# Fitting an antibody to an HxlR-type protein

Let us begin with the surface our binder covers: a patch of helices, strands and loops on an HTH hxlR-type domain-containing protein from Microbacteriaceae.

Here is the target: MTALPAETNFTLDPDADALCREPSSRALVRDVFSLTSDKWSMSVIRALAAGPVRFTHLMADIPGISHRMLTRTLRALERDGLVSRTSYPESPPRVEYELTTLGTTLSEPVRAFIDWTQRHRAEIEESRARFDG

And here is the starting antibody Fv: VH: DVQLQESGPSLVKPSQTLSLTCSVTGDSVSYGRWSWIRKFPGNRLEYMGYVSTQGDTIYNPSLKSRISITRDTSKNQYYLDLNSVTTEDTATYYCANGGFEYWGQGTLVTVSA VL: DIVLTQSPATLSVTPGNSVSLSCRASQSTFGALHWYQQKSHESPRLLIKFETSLMSGIPSRFSGSGSGTDFTLSINSVETEDFGMYFCQQVFGFPFTFGGGTKLEIK

Structure prediction before any mutation:
């Protein structure tokens, strides 16, 4: 078995080394990590933070999102088990979306990344300025 | 037109279980998140936990295994049980929906020998 | 737990003047910050969700702003019905947490 180095882009501690050695695990880590940089996914997660919301109210709560983009984002989040969809037997049917228990736990890694970036903002900006000349 | 109303005892002895009921009208407890929050003397608010549409519960770790939130969809009510109370559990208890748009009026529960 | 620190603890104001109430988070809230008003013997009333979104029925003299960990509730031209307690709440990280409150009182 060829040992792969722990990839700093996908793991931030040595206990995650097993994830880096399996191709399907590496892909999953990459996919979930890229979720944190996806504008629409994180906007939906934020809008659902307090409880279930109807589709049309989600659109109102996420400025600039189109119907098509919200639909795609919700389907992707549902596929990943982060959001659940409930259809109520009404006329017309009422559909609501809600964070799953798994979805609520995603706030911790997202906050850690945001906090790190904010704490080091001046240093990063200074380095970029020196590099760009 | 959603309304929530807490009910239950106003006085509980230490080591007993505090049990409260939230009665909901204008919406169904079968859907959404249904929360309990408490306010201690001195204006400190604490989020206690919720029961979700799927029946899952999430509890504040500060309450450890003392808390249980359940619901009865046939009565359109949900409940708080807090075991092994001490005087530090004296607070005004509120029920609220998941969006925090609707709150009950609150019920003061005093834990005293 | 994310600690929310509100300041000042008490703010005295003459009706007609404008005020700003501060809420500072110990960690990022990713924009999931709410503001509440609570008057004596009443339950909390949600004023603003997600830093800036004013709830239906709340007067436009209320507004929210913030960046990262520093958040502000502003009340332009305070009216007598505005006096009471104001709380911030974060709903991004579980457990959800509240600030200690700011009492707005008549000067």

Binder residues carry HC for heavy chain or LC for light chain, and unprefixed residues are the target's. Numbering runs sequentially along each chain. Every structure and binding outcome is a computer prediction rather than a measurement. We compare each variant with the reference, the best design so far, and its substitutions carry forward only if it becomes the new reference.

## LC S28I and LC F30A

Our predicted verdict on LC S28I with LC F30A is a setback. The first light-chain loop loses a hydroxyl and an aromatic ring, but neither design settles reliably on the target, so contacts cannot tell us why.

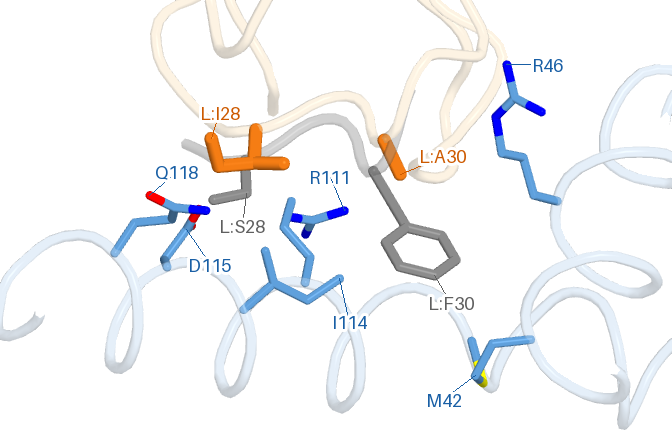
LC S28I and LC F30A near M42, R46, R111 and I114, with old side chains gray, new ones orange and target residues blue. Only one of the repeated predictions is pictured each time, with dashes for its possible hydrogen bonds; the text follows the consensus of the predictions, so the two can differ.

## HC S52G and HC G98Q

On this prediction, HC S52G with HC G98Q would weaken binding. The second heavy-chain loop loses a side chain and the third gains one. Again, we have no dependable structure to interpret.

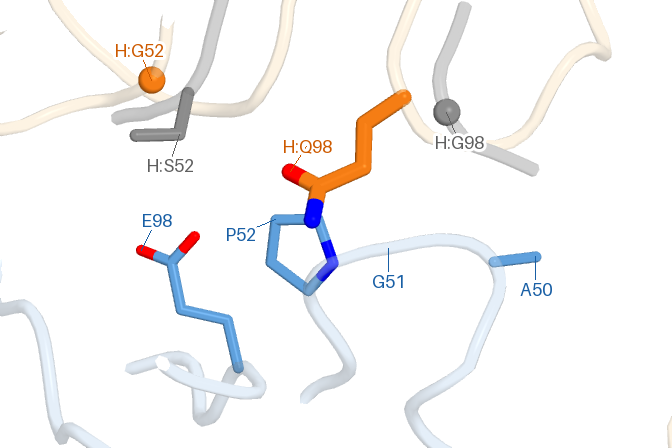
HC S52G and HC G98Q with target A50, G51, P52 and E98.

## HC G32R and LC F50I

The binder bearing HC G32R and LC F50I is predicted to underperform the reference. It gains a bulky positive side chain and loses a ring, but its placement remains uncertain, and so does the cause.

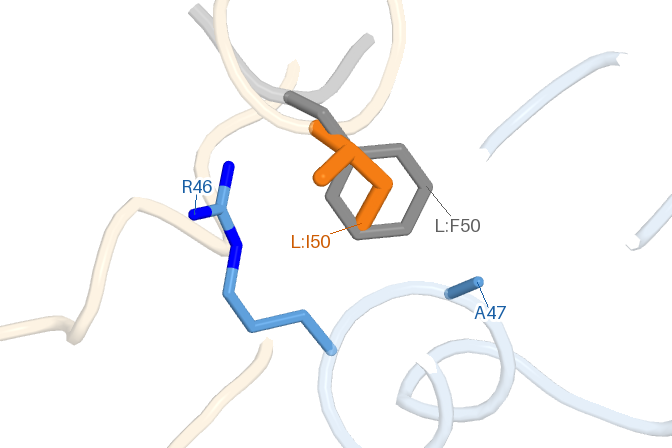
LC F50I with target R46 and A47.

## HC G99A and LC V91F

For HC G99A with LC V91F, the computed result is an improvement, and we have a new reference. A definite binding arrangement now appears. LC F91, in the third light-chain loop, rests against A49 and A50, while HC A99 only grazes A50. Small alanines plausibly let a flat ring lie close, although we cannot separate the two substitutions.

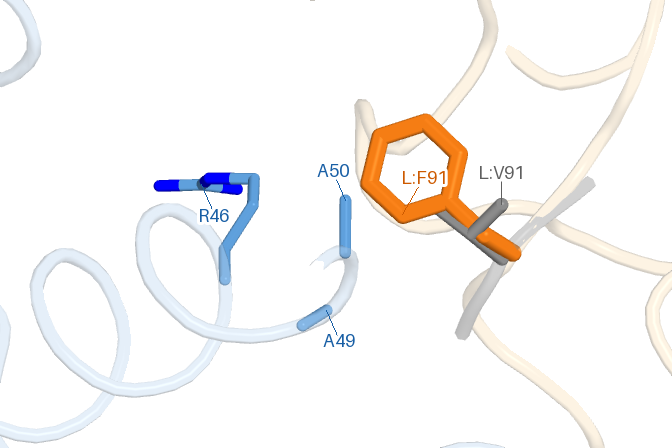
LC V91F with target R46, A49 and A50.

## HC A99G and LC P95Q

HC A99G with LC P95Q is expected to strengthen binding, so both carry forward. Neither new residue keeps steady contact with the target, suggesting an indirect effect through loop shape. HC Y31 shifts from T86 and P89 to E90 and R94, HC T53 gains a hydrogen bond to Y88, and HC R33 loses its bond to the A49 backbone.

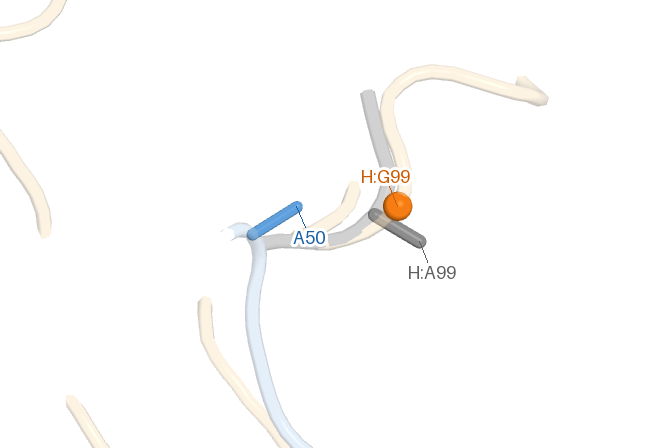
HC A99G with target A50.

## LC S28T, LC K49Y and LC F96L

With LC S28T, LC K49Y and LC F96L, predicted binding falls far below the reference. In the reference, LC S28 makes backbone hydrogen bonds to R111 and D115, framework residue LC K49 forms a salt bridge with D61, and LC F96 leans on A50. The variant cannot be placed reliably. Losing the charge opposite D61 may contribute.

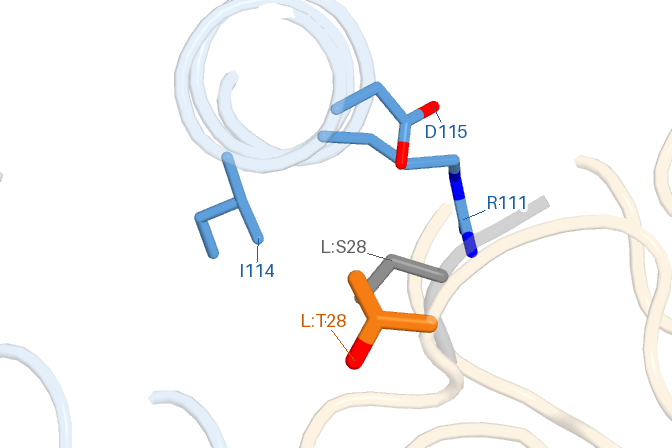
LC S28T with target R111, I114 and D115.

## HC G32P and LC Q27Y

HC G32P with LC Q27Y amounts to a large predicted setback. Beforehand, HC G32 brushes P52, Y88 and E96, and LC Q27 lies against R111. Afterwards, no clear arrangement survives. Proline may restrict the first heavy-chain loop, or tyrosine may crowd R111.

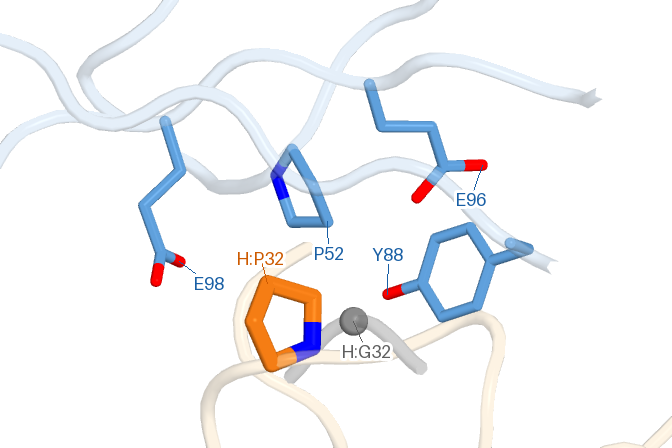
HC G32P with target P52, Y88, E96 and E98.

## HC Y31I, LC F30M and LC F50Y

As modelled, HC Y31I, LC F30M and LC F50Y would make binding much weaker. HC I31 keeps Y88 but loses E90 and R94. LC M30 keeps V110 and I114 but loses M42 and R46. LC Y50 gives up D61 and hydrogen-bonds to the A47 backbone. Perhaps the aliphatic replacements cannot span as much surface as the rings.

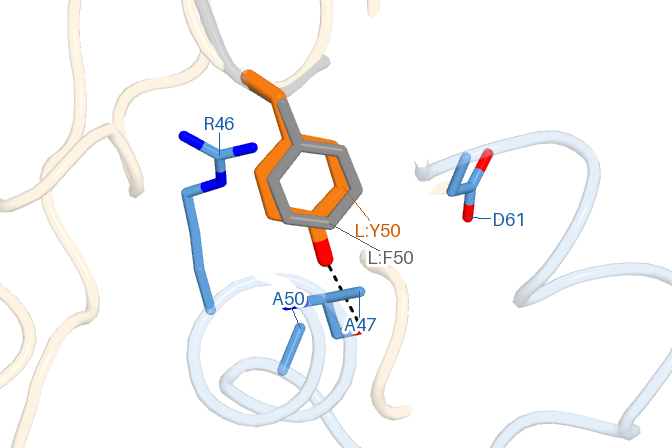
LC F50Y with target R46, A47, A50 and D61.

## LC F92D and LC F96T

The variant carrying LC F92D and LC F96T trails the reference badly in the prediction. LC D92 gains a salt bridge with R111 but gives up the ring's packing against S107 and V110 and a backbone hydrogen bond to R111. LC T96 loses touch with A50. A charge pair apparently cannot repay those losses.

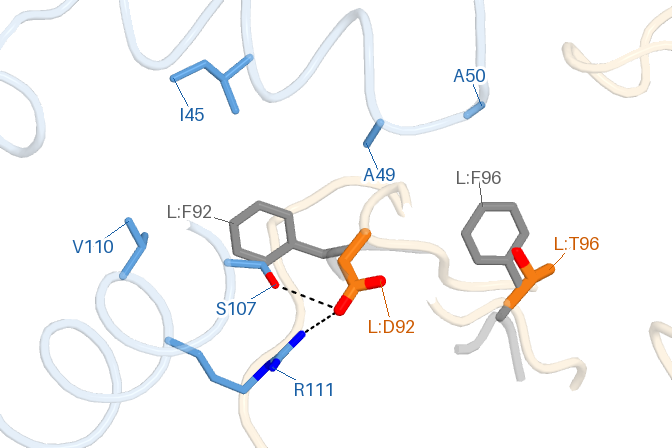
LC F92D and LC F96T with target A50, S107, V110 and R111.

## HC R33H, HC G98S and LC F96K

The predicted verdict on HC R33H, HC G98S and LC F96K is an improvement, and all three stay. HC H33 still lies against G51 and P52, though arginine's salt bridge with E98 is gone. HC S98 and LC K96 touch the target only lightly. New hydrogen bonds join HC T53 to E98 and the HC G99 backbone to that of A50, while HC Y31 leaves E90 and R94. The benefit may come from how the loops settle together.

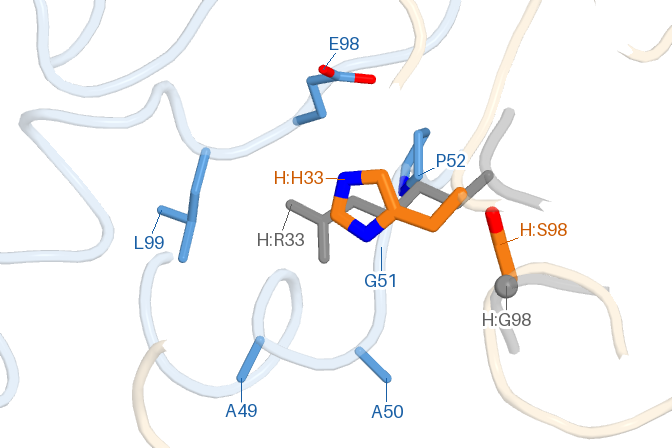
HC R33H and HC G98S with target A50, G51, P52 and E98.

## HC S98K and LC K49L

HC S98K with LC K49L is predicted to weaken binding. HC K98 forms a salt bridge with E96, but also approaches the positive R94. LC L49 loses the salt bridge with D61. Repulsion, the lost pairing or both could outweigh the gain.

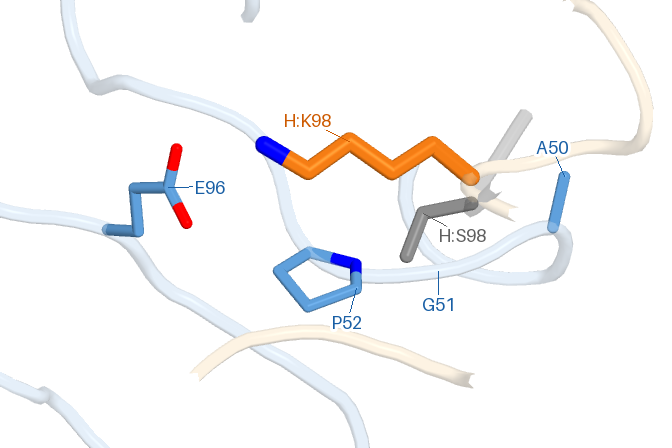
HC S98K with target A50, G51, P52 and E96.

## HC Y31V and LC H34V

The binder with HC Y31V and LC H34V falls short of the reference in computed binding. HC V31 keeps Y88 and trades P89 for E96, while LC V34 loses histidine's light touch on A50. Hydrogen bonds appear elsewhere, to T86 and A49, so the contacts do not clearly explain the decline.

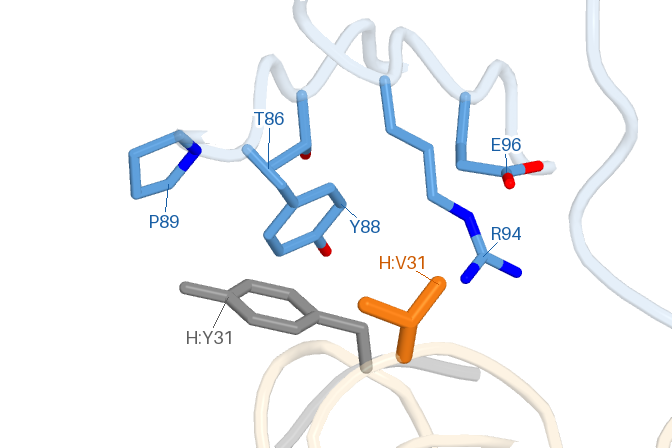
HC Y31V with target Y88, P89, R94 and E96.

## HC Y31R and LC F30D

For HC Y31R with LC F30D, the prediction is a setback. HC R31 pairs with E90 but sits near the like-charged R94. LC D30 pairs with R46 and retains I114, yet loses M42 and V110. A carboxylate probably suits this largely hydrophobic patch less well than a ring.

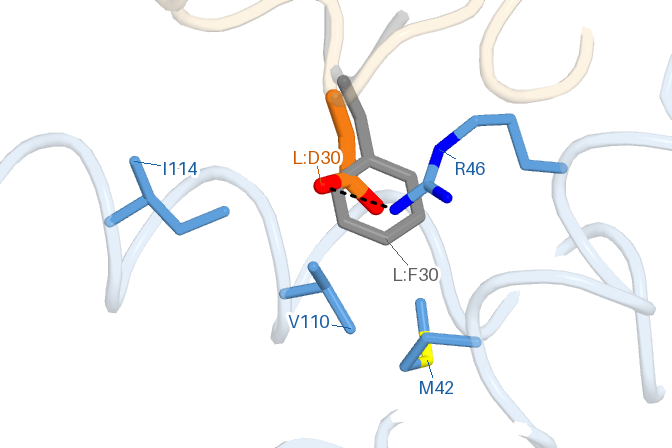
LC F30D with target M42, R46, V110 and I114.

## HC W34I and HC S52M

On this prediction, HC W34I with HC S52M would strengthen binding, making this variant the reference. HC M52 reaches E98 and T100, where serine makes no lasting contact. HC S98 gains a hydrogen bond to the P52 backbone, although HC D27 loses its salt bridge with R94. Methionine's reach is a plausible explanation. HC position 34 has no steady contact before or after, but could act indirectly.

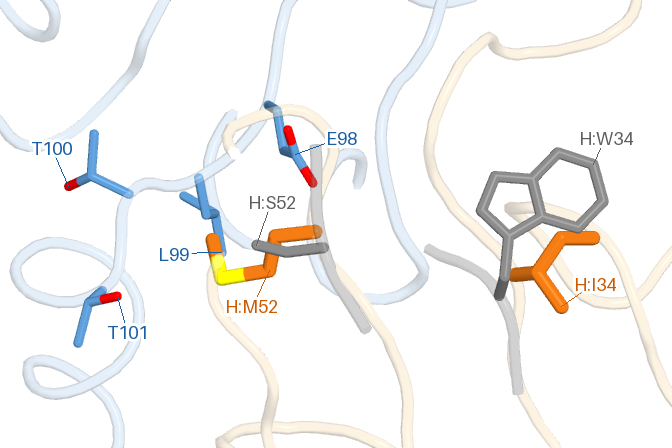
HC W34I and HC S52M with target E98, L99, T100 and T101.

## LC F91M and LC F94Y

The binder bearing LC F91M and LC F94Y is expected to underperform the reference. LC M91 still meets A49 and A50. LC Y94 keeps T104 but loses T101 and T105, so its added hydroxyl may displace the ring from these threonines.

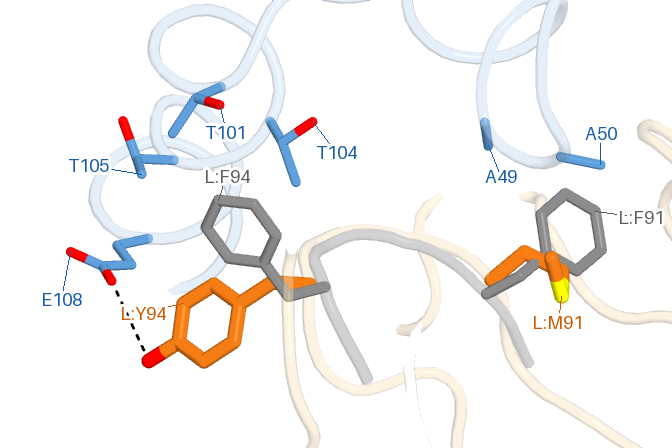
LC F91M and LC F94Y with target A49, A50, T101, T104 and T105.

## LC F50Q and LC G93N

LC F50Q with LC G93N comes out as a large computed setback. Where LC F50 presses against R46 and A47, glutamine only skims them. LC N93 makes faint contacts, and its neighbours shift: LC F92 loses its hydrogen bond to R111, and LC F94 leaves T101. Both lost packing and a reshaped loop may matter.

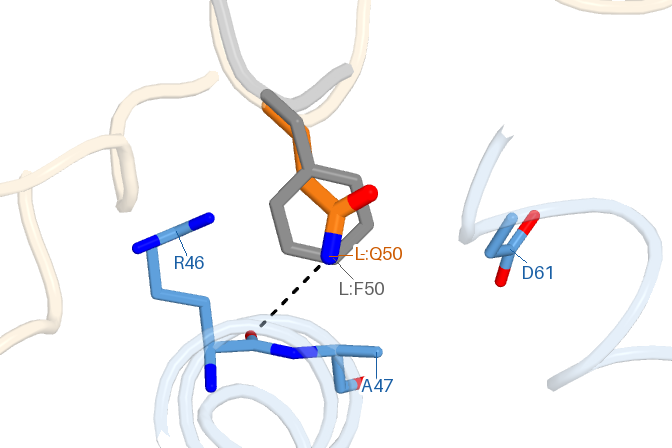
LC F50Q with target R46, A47 and D61.

## What this target wants

The best design combines HC R33H, HC W34I, HC S52M and HC G98S with LC V91F, LC P95Q and LC F96K. Its predicted binding is far better than the start's, with a confidently modelled interface.

Here is its sequence: VH: DVQLQESGPSLVKPSQTLSLTCSVTGDSVSYGHISWIRKFPGNRLEYMGYVMTQGDTIYNPSLKSRISITRDTSKNQYYLDLNSVTTEDTATYYCANSGFEYWGQGTLVTVSA VL: DIVLTQSPATLSVTPGNSVSLSCRASQSTFGALHWYQQKSHESPRLLIKFETSLMSGIPSRFSGSGSGTDFTLSINSVETEDFGMYFCQQFFGFQKTFGGGTKLEIK

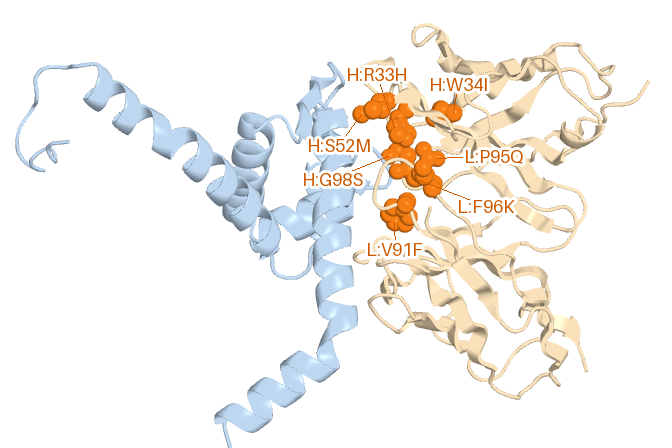
The whole final complex, with the target pale blue, the binder pale orange and side chains that differ from the start as orange spheres.

Because substitutions come in groups, preferences at single positions remain inferences. The predictions favor light-chain phenylalanines across the helical surface: LC F30 on M42, R46, V110 and I114, LC F50 on R46 and A47, LC F91 on A49 and A50, LC F92 on S107 and V110, and LC F94 on T101, T104 and T105. They also favor a positive LC K49 opposite D61 and a small LC S28 beside R111 and D115.

On the heavy chain, they favor small HC S98 and HC G99 bonding to the backbone of the A50 to P52 loop, polar HC H33 and HC T53 bonding to E98, and a long, nonpolar HC M52 reaching T100. They lean toward keeping aromatic HC Y31 and flexible HC G32.

What they discourage is placing positive charge beside R94, removing the partner of D61, or trading a broadly packed ring for a salt bridge.